The target is a GNAT family acetyltransferase from Termititenax.

Target sequence: MPELKGENIYLEIVKPQDIALVRSWSIKTRDSFFLNNSTLMISTDDLSLFISSLNHKFYLIYDRAERPLGVLLFSNIHNPRRTAEVALTMQPSRNNTKLLREALETALTHLFKKTNLEKFYCHCLTHEEELKKVLLDCYFKKEGQFREHLFYHNKFHDQEVWSLRKEDYYQ

Starting nanobody, numbered sequentially along the chain: QVQLQESGGGLVQAGGSLRLSCAASGNINDLYKLGWYRQAPGKEREFVAGIIEDLIRYADSVKGRFTISRDNAKNTVYLQMNSLKPEDTAVYYCAARSLSSTERYWGQGTQVTVSS

Co-folded model of the target and the binder:
């Protein structure tokens, strides 16, 4: 049974056996998800400890044909501040931003129902236009930019911060 | 593909009540973000109330007086408006969005006039 269900997608909690699949995407996809979540690159045992943390919600996205499409990671869930981070990526060979948007929205509605969270934030590289379109379609707004915040391919890159407040989600 | 039809507007005395209805038709099976907006003459359209599954939010100006609800069997969303004030005078618009699409659908609006 799926953990969460949309119209065209469903979400399952990532399990240890899924880790190799997710890691395989990093070979072709060096995006903000993998740069900011480097634990996924190290080893299966380290990733299993990461997944078991109560401060994370890690979802694998499937289409109706049961094909994996990508992942959503909710992290730094901070109950006193009522905030959490979200990161997301698509499988390289199945780029479908429409389904990624639906999956993100399905998870956000669930978390707003089950938690006292009031704000989500997402980090992205300046050039990740498809990711930024998904964030915008889910009512995220660009909040700021960290100058030279990520080191990648022997140089520093800027990192944008996009956020969603609960009150804007109803609009 | 989705059509929204508002009804229930009219003229009412201050302190009175009205119930607005919004019937949805067309390809409606995955409608999930539903809401009410209003626009007074010379002003911008403003959020009044919204419902996402069982999550409900009200604008501060109507909290405690207005109640949003929906009947999934009838594909209808309601706005119960109590303790009406002249300031509530506006055209009220129903809005909807499906989970599978970013497109927002609007009704044609219904006039609510509250006399003192």
């Amino acid at each position: 049974m799926p953990e969460l269900k949309g119209e065209n997608i469903y979400l399952e909690i990532v399990k240890p056996q899924d880790i190799a699949l997710v890691r395989s995407w990093s070979i072709k996809t060096r995006d903000s998800f993998f740069l900011n979540n480097s634990t996924l690159m190290i080893s299966t045992d380290d990733l299993s400890l990461f997944i078991s943390s109560l401060n994370h919600k890690f979802y694998l996205i499937y289409d109706r044909a049961e094909r994996p499409l990508g992942v959503l990671l909710f992290s730094n869930i901070h109950n006193p501040r009522r905030t959490a981070e979200v990161a997301l990526t698509m499988q390289p060979s199945r780029n479908n931003t429409k389904l990624l948007r639906e999956a993100l929205e399905t998870a956000l509605t669930h978390l707003f129902k089950k938690t006292n969270l009031e704000k989500f934030y997402c980090h992205c590289l300046t050039h990740e236009e498809e990711l930024k379109k998904v964030l915008l379609d889910c009512y995220f707004k660009k909040e700021g930019q960290f100058r030279e915040h990520l080191f990648y391919h022997n140089k520093f890159h800027d990192q944008e911060v996009w956020s969603l407040r609960k009150e804007d989600y109803y609009q | 593909q989705v059509q929204l039809q508002e009804s229930g507007g009219g003229l009412v005395q201050a302190g009175g009540s009205l119930r607005l209805s919004c019937a949805a038709s067309g390809n409606i099976n995955d409608l999930y973000k539903l809401g009410w907006y209003r626009q007074a003459p010379g002003k911008e359209r403003e959020f009044v109330a919204g419902i996402i599954e069982d999550l409900i939010r009200y604008a501060d100006s109507v909290k405690g007086r207005f109640t949003i609800s929906r009947d999934n069997a009838k594909n209808t969303v309601y706005l119960q408006m109590n303790s009406l004030k002249p300031e509530d005078t506006a055209v009220y618009y129903c809005a909807a969005r499906s989970l599978s699409s970013t497109e927002r659908y609007w009704g044609q609006g219904t006039q609510v006039t509250v006399s003192s």

All structures and binding effects described here are computed, not measured.

## Variant 1: L55->F

How does L55->F stack up against the starting design, our first baseline?

Prediction: Far behind it. In CDR2, L55 rests against the target's F112, K113 and Y170. Phenylalanine is also hydrophobic, but the variant has no reliable pose, suggesting the larger, rigid ring fits poorly.

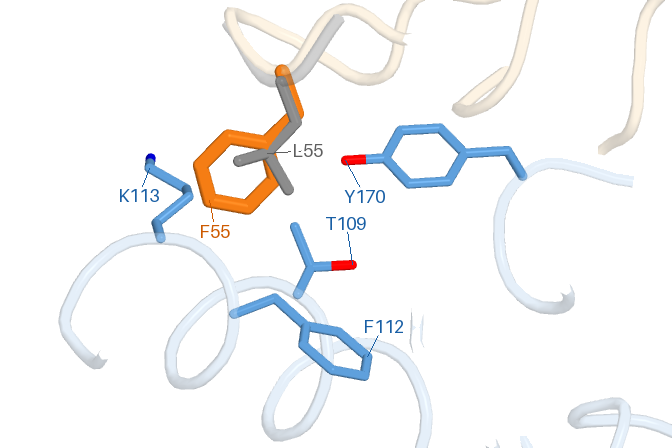
L55->F overlaid on the baseline pose near F112, K113 and Y170, with the old side chain gray, the new one orange and target residues blue. In every panel, a dashed line is a polar contact in that particular model; the description keeps to bonds found in a majority of the models.

## Variant 2: K33->L

Does K33->L diminish binding?

Prediction: Yes, sharply. K33 in CDR1 forms a salt bridge with the target's E105, packs against Y169 and hydrogen-bonds to its backbone. Leucine can make neither polar interaction, which may be why no convincing complex emerges.

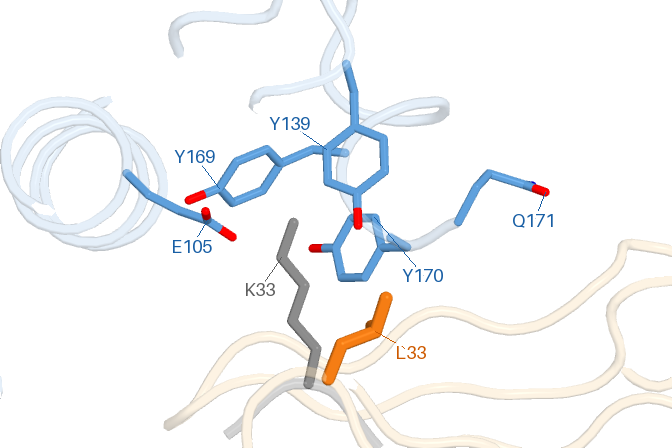
K33->L overlaid on the baseline pose, with target residues E105 and Y169.

## Variant 3: R104->W

What's the likely effect of R104->W?

Prediction: A large loss in binding. R104 in CDR3 hydrogen-bonds to the backbone of the target's Q171. Tryptophan leaves the binding mode uncertain, perhaps because its broad ring is harder to accommodate than a flexible chain.

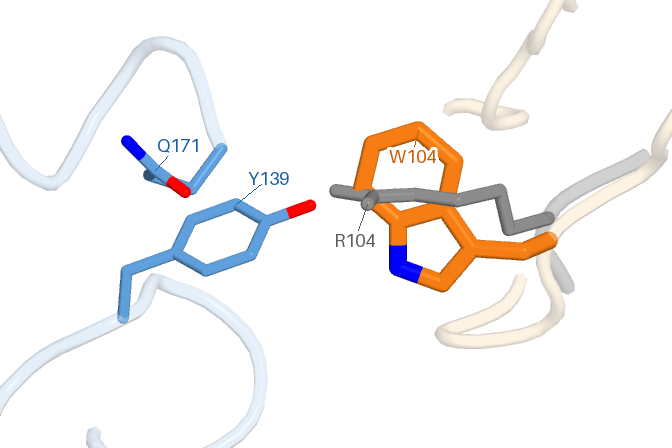
R104->W overlaid on the baseline pose, beside the target's Y139 and Q171.

## Variant 4: L99->K

Is L99->K the better binder?

Prediction: No, much worse. L99 in CDR3 lies against the target's G6, E102 and E105, while its backbone hydrogen-bonds to R101. The glutamates might seem to invite lysine, yet no dependable pose results. Burying a charge near the positive R101 may cost too much.

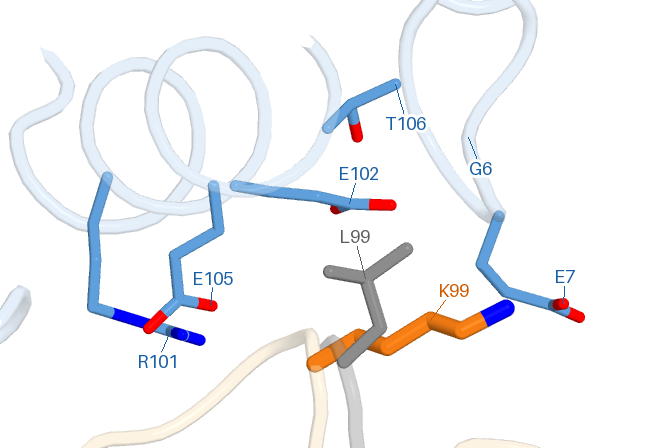
L99->K among the target's G6, R101, E102 and E105.

## Variant 5: T102->Y

How does T102->Y affect affinity?

Prediction: Affinity decreases. Tyrosine keeps this CDR3 threonine's packing against the target's R101 and D137 and adds a hydrogen bond to the D137 backbone. However, the binder's R97 loses its salt bridge to E105, even as it escapes R101's like charge, and L99 leaves G6. The ring may displace the loop.

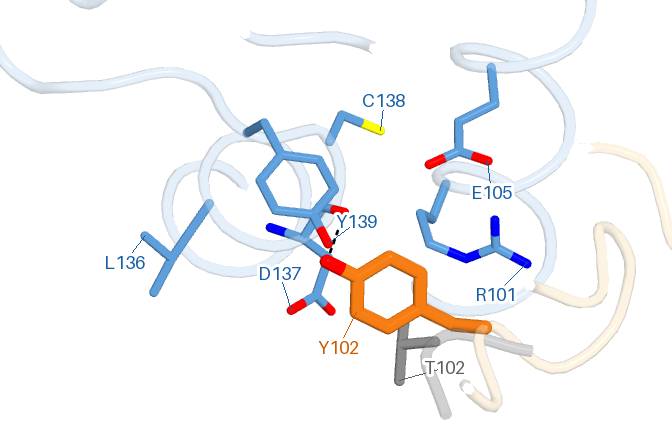
T102->Y beside the target's R101 and D137.

## Variant 6: I52->F

How does I52->F compare with the baseline?

Prediction: Far behind it. I52 in CDR2 nestles against the target's Y169 and Y170. Aromatic rings can stack, but phenylalanine yields no trustworthy pose, so the space may call for something more compact.

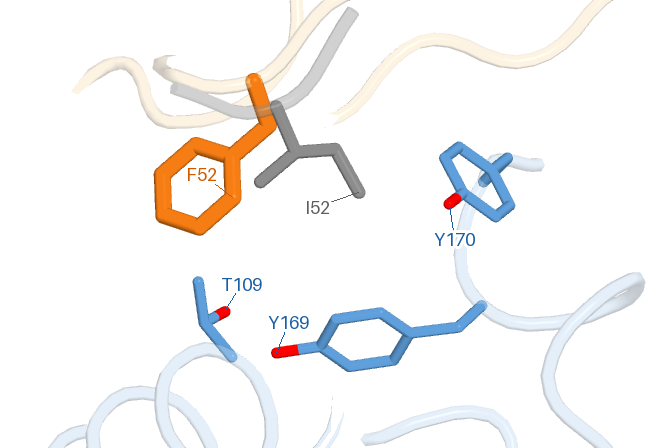
I52->F overlaid on the baseline pose, next to the target's Y169 and Y170.

## Variant 7: L99->R

Is binding diminished by L99->R?

Prediction: Yes, though less than with lysine. Arginine retains leucine's contacts with the target's G6, E102 and R101, but loses E105 and forms no salt bridge. Again, positive charge seems a poor trade for nonpolar packing.

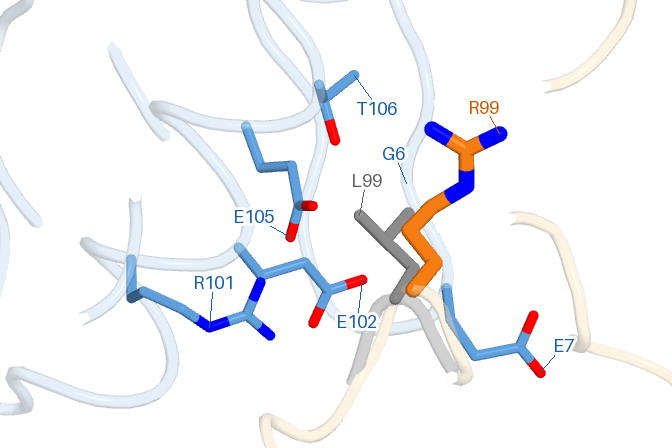
L99->R with the target's G6, R101, E102 and E105.

## Variant 8: L99->I

What is L99->I likely to do?

Prediction: No real change in binding. Isoleucine gives up the target's G6 but holds on to E102, E105 and the backbone bond to R101. The binder's Y32 gains hydrogen bonds to T109 and Y169. A similarly sized nonpolar residue appears sufficient, and the starting design remains the baseline.

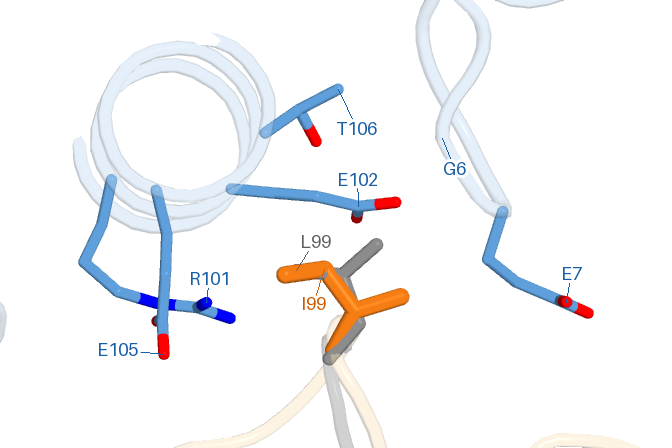
L99->I near the target's R101, E102 and E105.

## Variant 9: S100->D

Does S100->D make a better binder?

Prediction: No, a much worse one. S100 in CDR3 hydrogen-bonds through its backbone to the target's R101. Aspartate could in principle pair with that arginine, but the complex cannot be placed reliably. Repulsion from the nearby target E102 is one possibility.

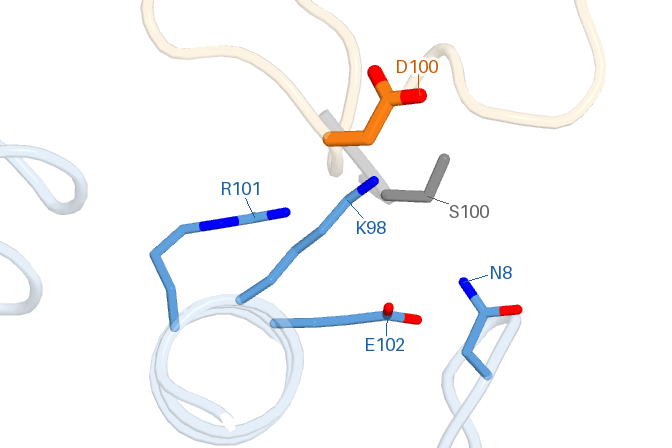
S100->D overlaid on the baseline pose, near the target's R101 and E102.

## Variant 10: R104->K

What does R104->K do to affinity?

Prediction: Affinity increases. Lysine keeps the charge but only grazes the target's Q171, dropping arginine's hydrogen bond. The binder's Y32 switches its hydrogen bond from E105 to T109, and R57 loses its salt bridge to E167. These contacts do not explain the gain, though the contrast with tryptophan suggests a slender side chain suits this spot. R104->K becomes the baseline.

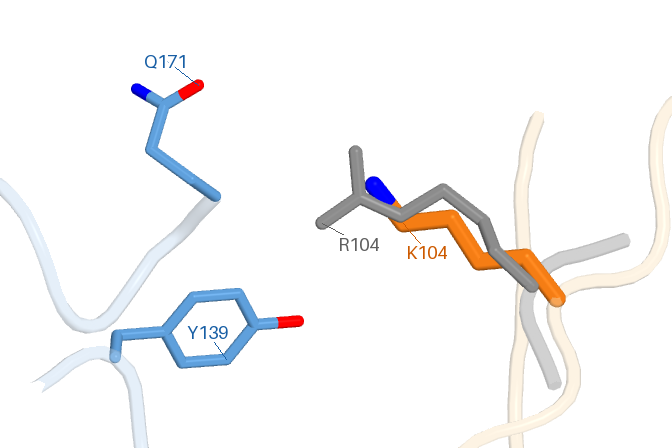
R104->K beside the target's Y139 and Q171.

## Variant 11: E53->Y

How does E53->Y fare against the baseline?

Prediction: Far behind it. E53 in CDR2 forms a salt bridge with the target's K113. Tyrosine removes the charge and adds bulk, and either could account for the lack of a credible pose.

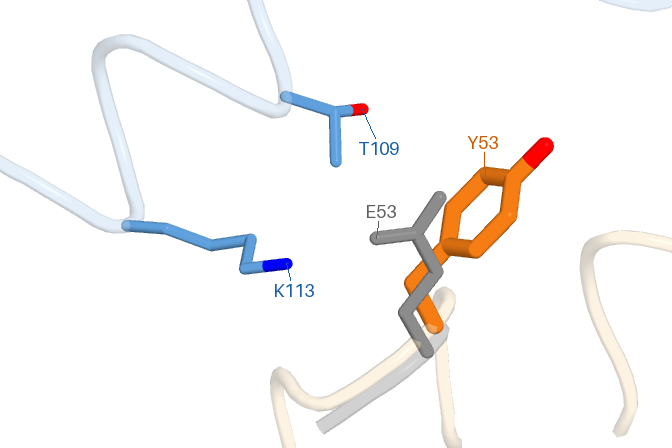
E53->Y overlaid on the baseline pose, by the target's T109 and K113.

## Variant 12: Y32->F

Does Y32->F weaken binding?

Prediction: No, it enhances it. Y32 in CDR1 packs against the target's E105 and T109 and hydrogen-bonds to T109. Phenylalanine, lacking the hydroxyl, keeps just the T109 packing. The binder also loses D54's salt bridge to K113 and L99's contact with E105, so the contacts leave the gain unexplained. The baseline is now R104->K + Y32->F.

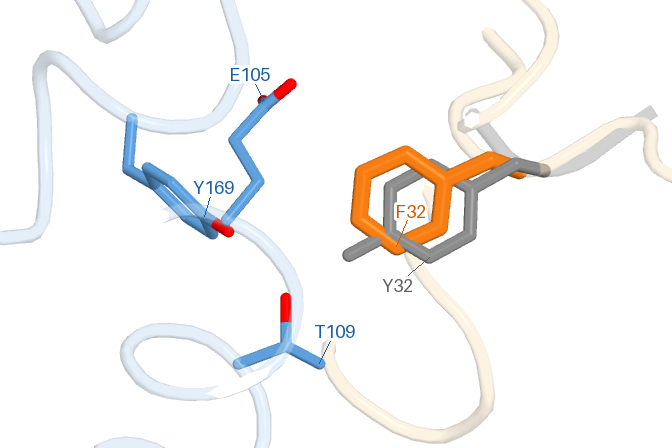
Y32->F with the target's E105, T109 and Y169.

## Variant 13: R57->G

What's the likely effect of R57->G?

Prediction: A gain in binding. R57 in CDR2 packs against the target's E167 and Y170 and hydrogen-bonds to the E167 backbone; glycine merely brushes Y170. The binder's K33 and F47 gain contacts with Q171, while D30 leaves E7, K33 stops packing on Y169, and D60 nears the like-charged E167. Removing the long side chain may let the target's C-terminal tail settle better. R57->G joins the baseline.

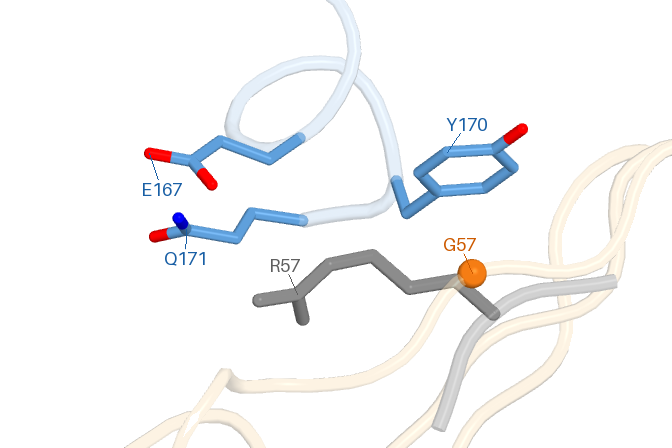
R57->G near the target's E167, Y170 and Q171.

## Variant 14: I52->E

Is I52->E a better binder than the baseline?

Prediction: No, far worse. Glutamate replaces a nonpolar contact with the target's Y169 and Y170, and no clear pose survives. Burying a charge is probably costly here; together with the phenylalanine result, this points to a compact hydrophobic residue.

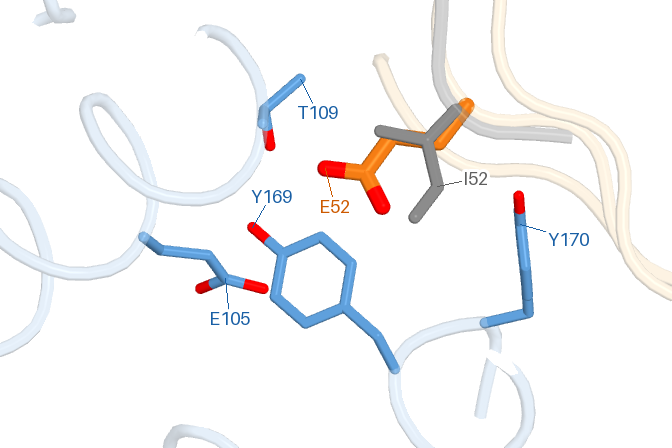
I52->E overlaid on the baseline pose, beside the target's Y169 and Y170.

## Variant 15: F32->Y

How does F32->Y change affinity?

Prediction: Not discernibly. F32 now packs against the target's E105 and T109; tyrosine keeps E105 and hydrogen-bonds to T109. The binder's K33 gains packing with Y170 and Q171 but loses its E105 salt bridge. Phenylalanine's earlier advantage therefore seems to depend on context. The baseline keeps F32.

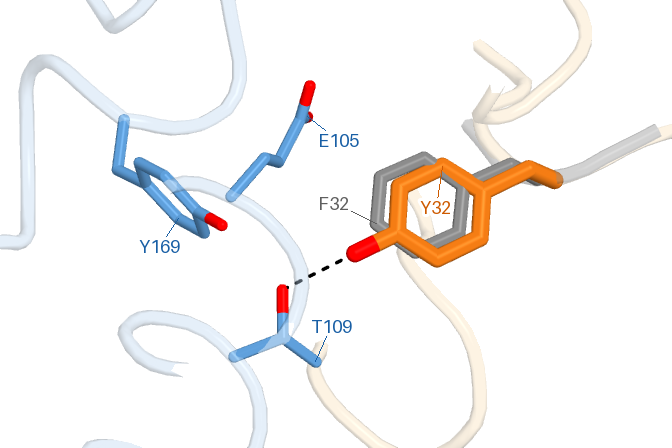
F32->Y with the target's E105, T109 and Y169.

## What the target wants

The best design is Y32->F + R57->G + R104->K, predicted to bind far better than the start, with a confidently modelled interface.

Final sequence: QVQLQESGGGLVQAGGSLRLSCAASGNINDLFKLGWYRQAPGKEREFVAGIIEDLIGYADSVKGRFTISRDNAKNTVYLQMNSLKPEDTAVYYCAARSLSSTEKYWGQGTQVTVSS

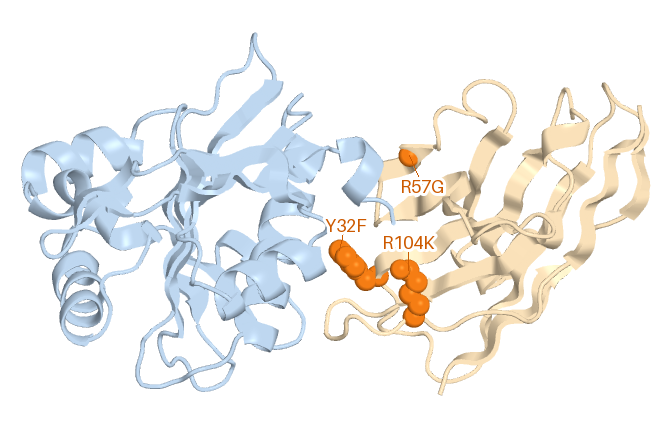
The final complex, with the target pale blue, the binder pale orange and the changed side chains as orange spheres.

The predictions favor matched charges along the target's helical face: the binder's K33 and R97 pair with E105, and its E53 with K113. They also favor medium-sized aliphatic residues, with I52 against the target's Y169 and Y170, L55 against F112, K113 and Y170, and leucine or isoleucine at 99 against E102. The binder's framework F47 adds packing on Y170 and Q171.

Either aromatic tried at binder position 32 works beside the target's T109, with phenylalanine ahead in one setting. Serine at 100 and threonine at 102 are preferred near the target's R101, while glycine at 57 and lysine at 104 beat arginine despite making less contact.

The predictions argue against aromatic rings at binder positions 52, 53, 55, 102 and 104, negative charge at 52 or 100, positive charge at 99, and a nonpolar replacement for K33.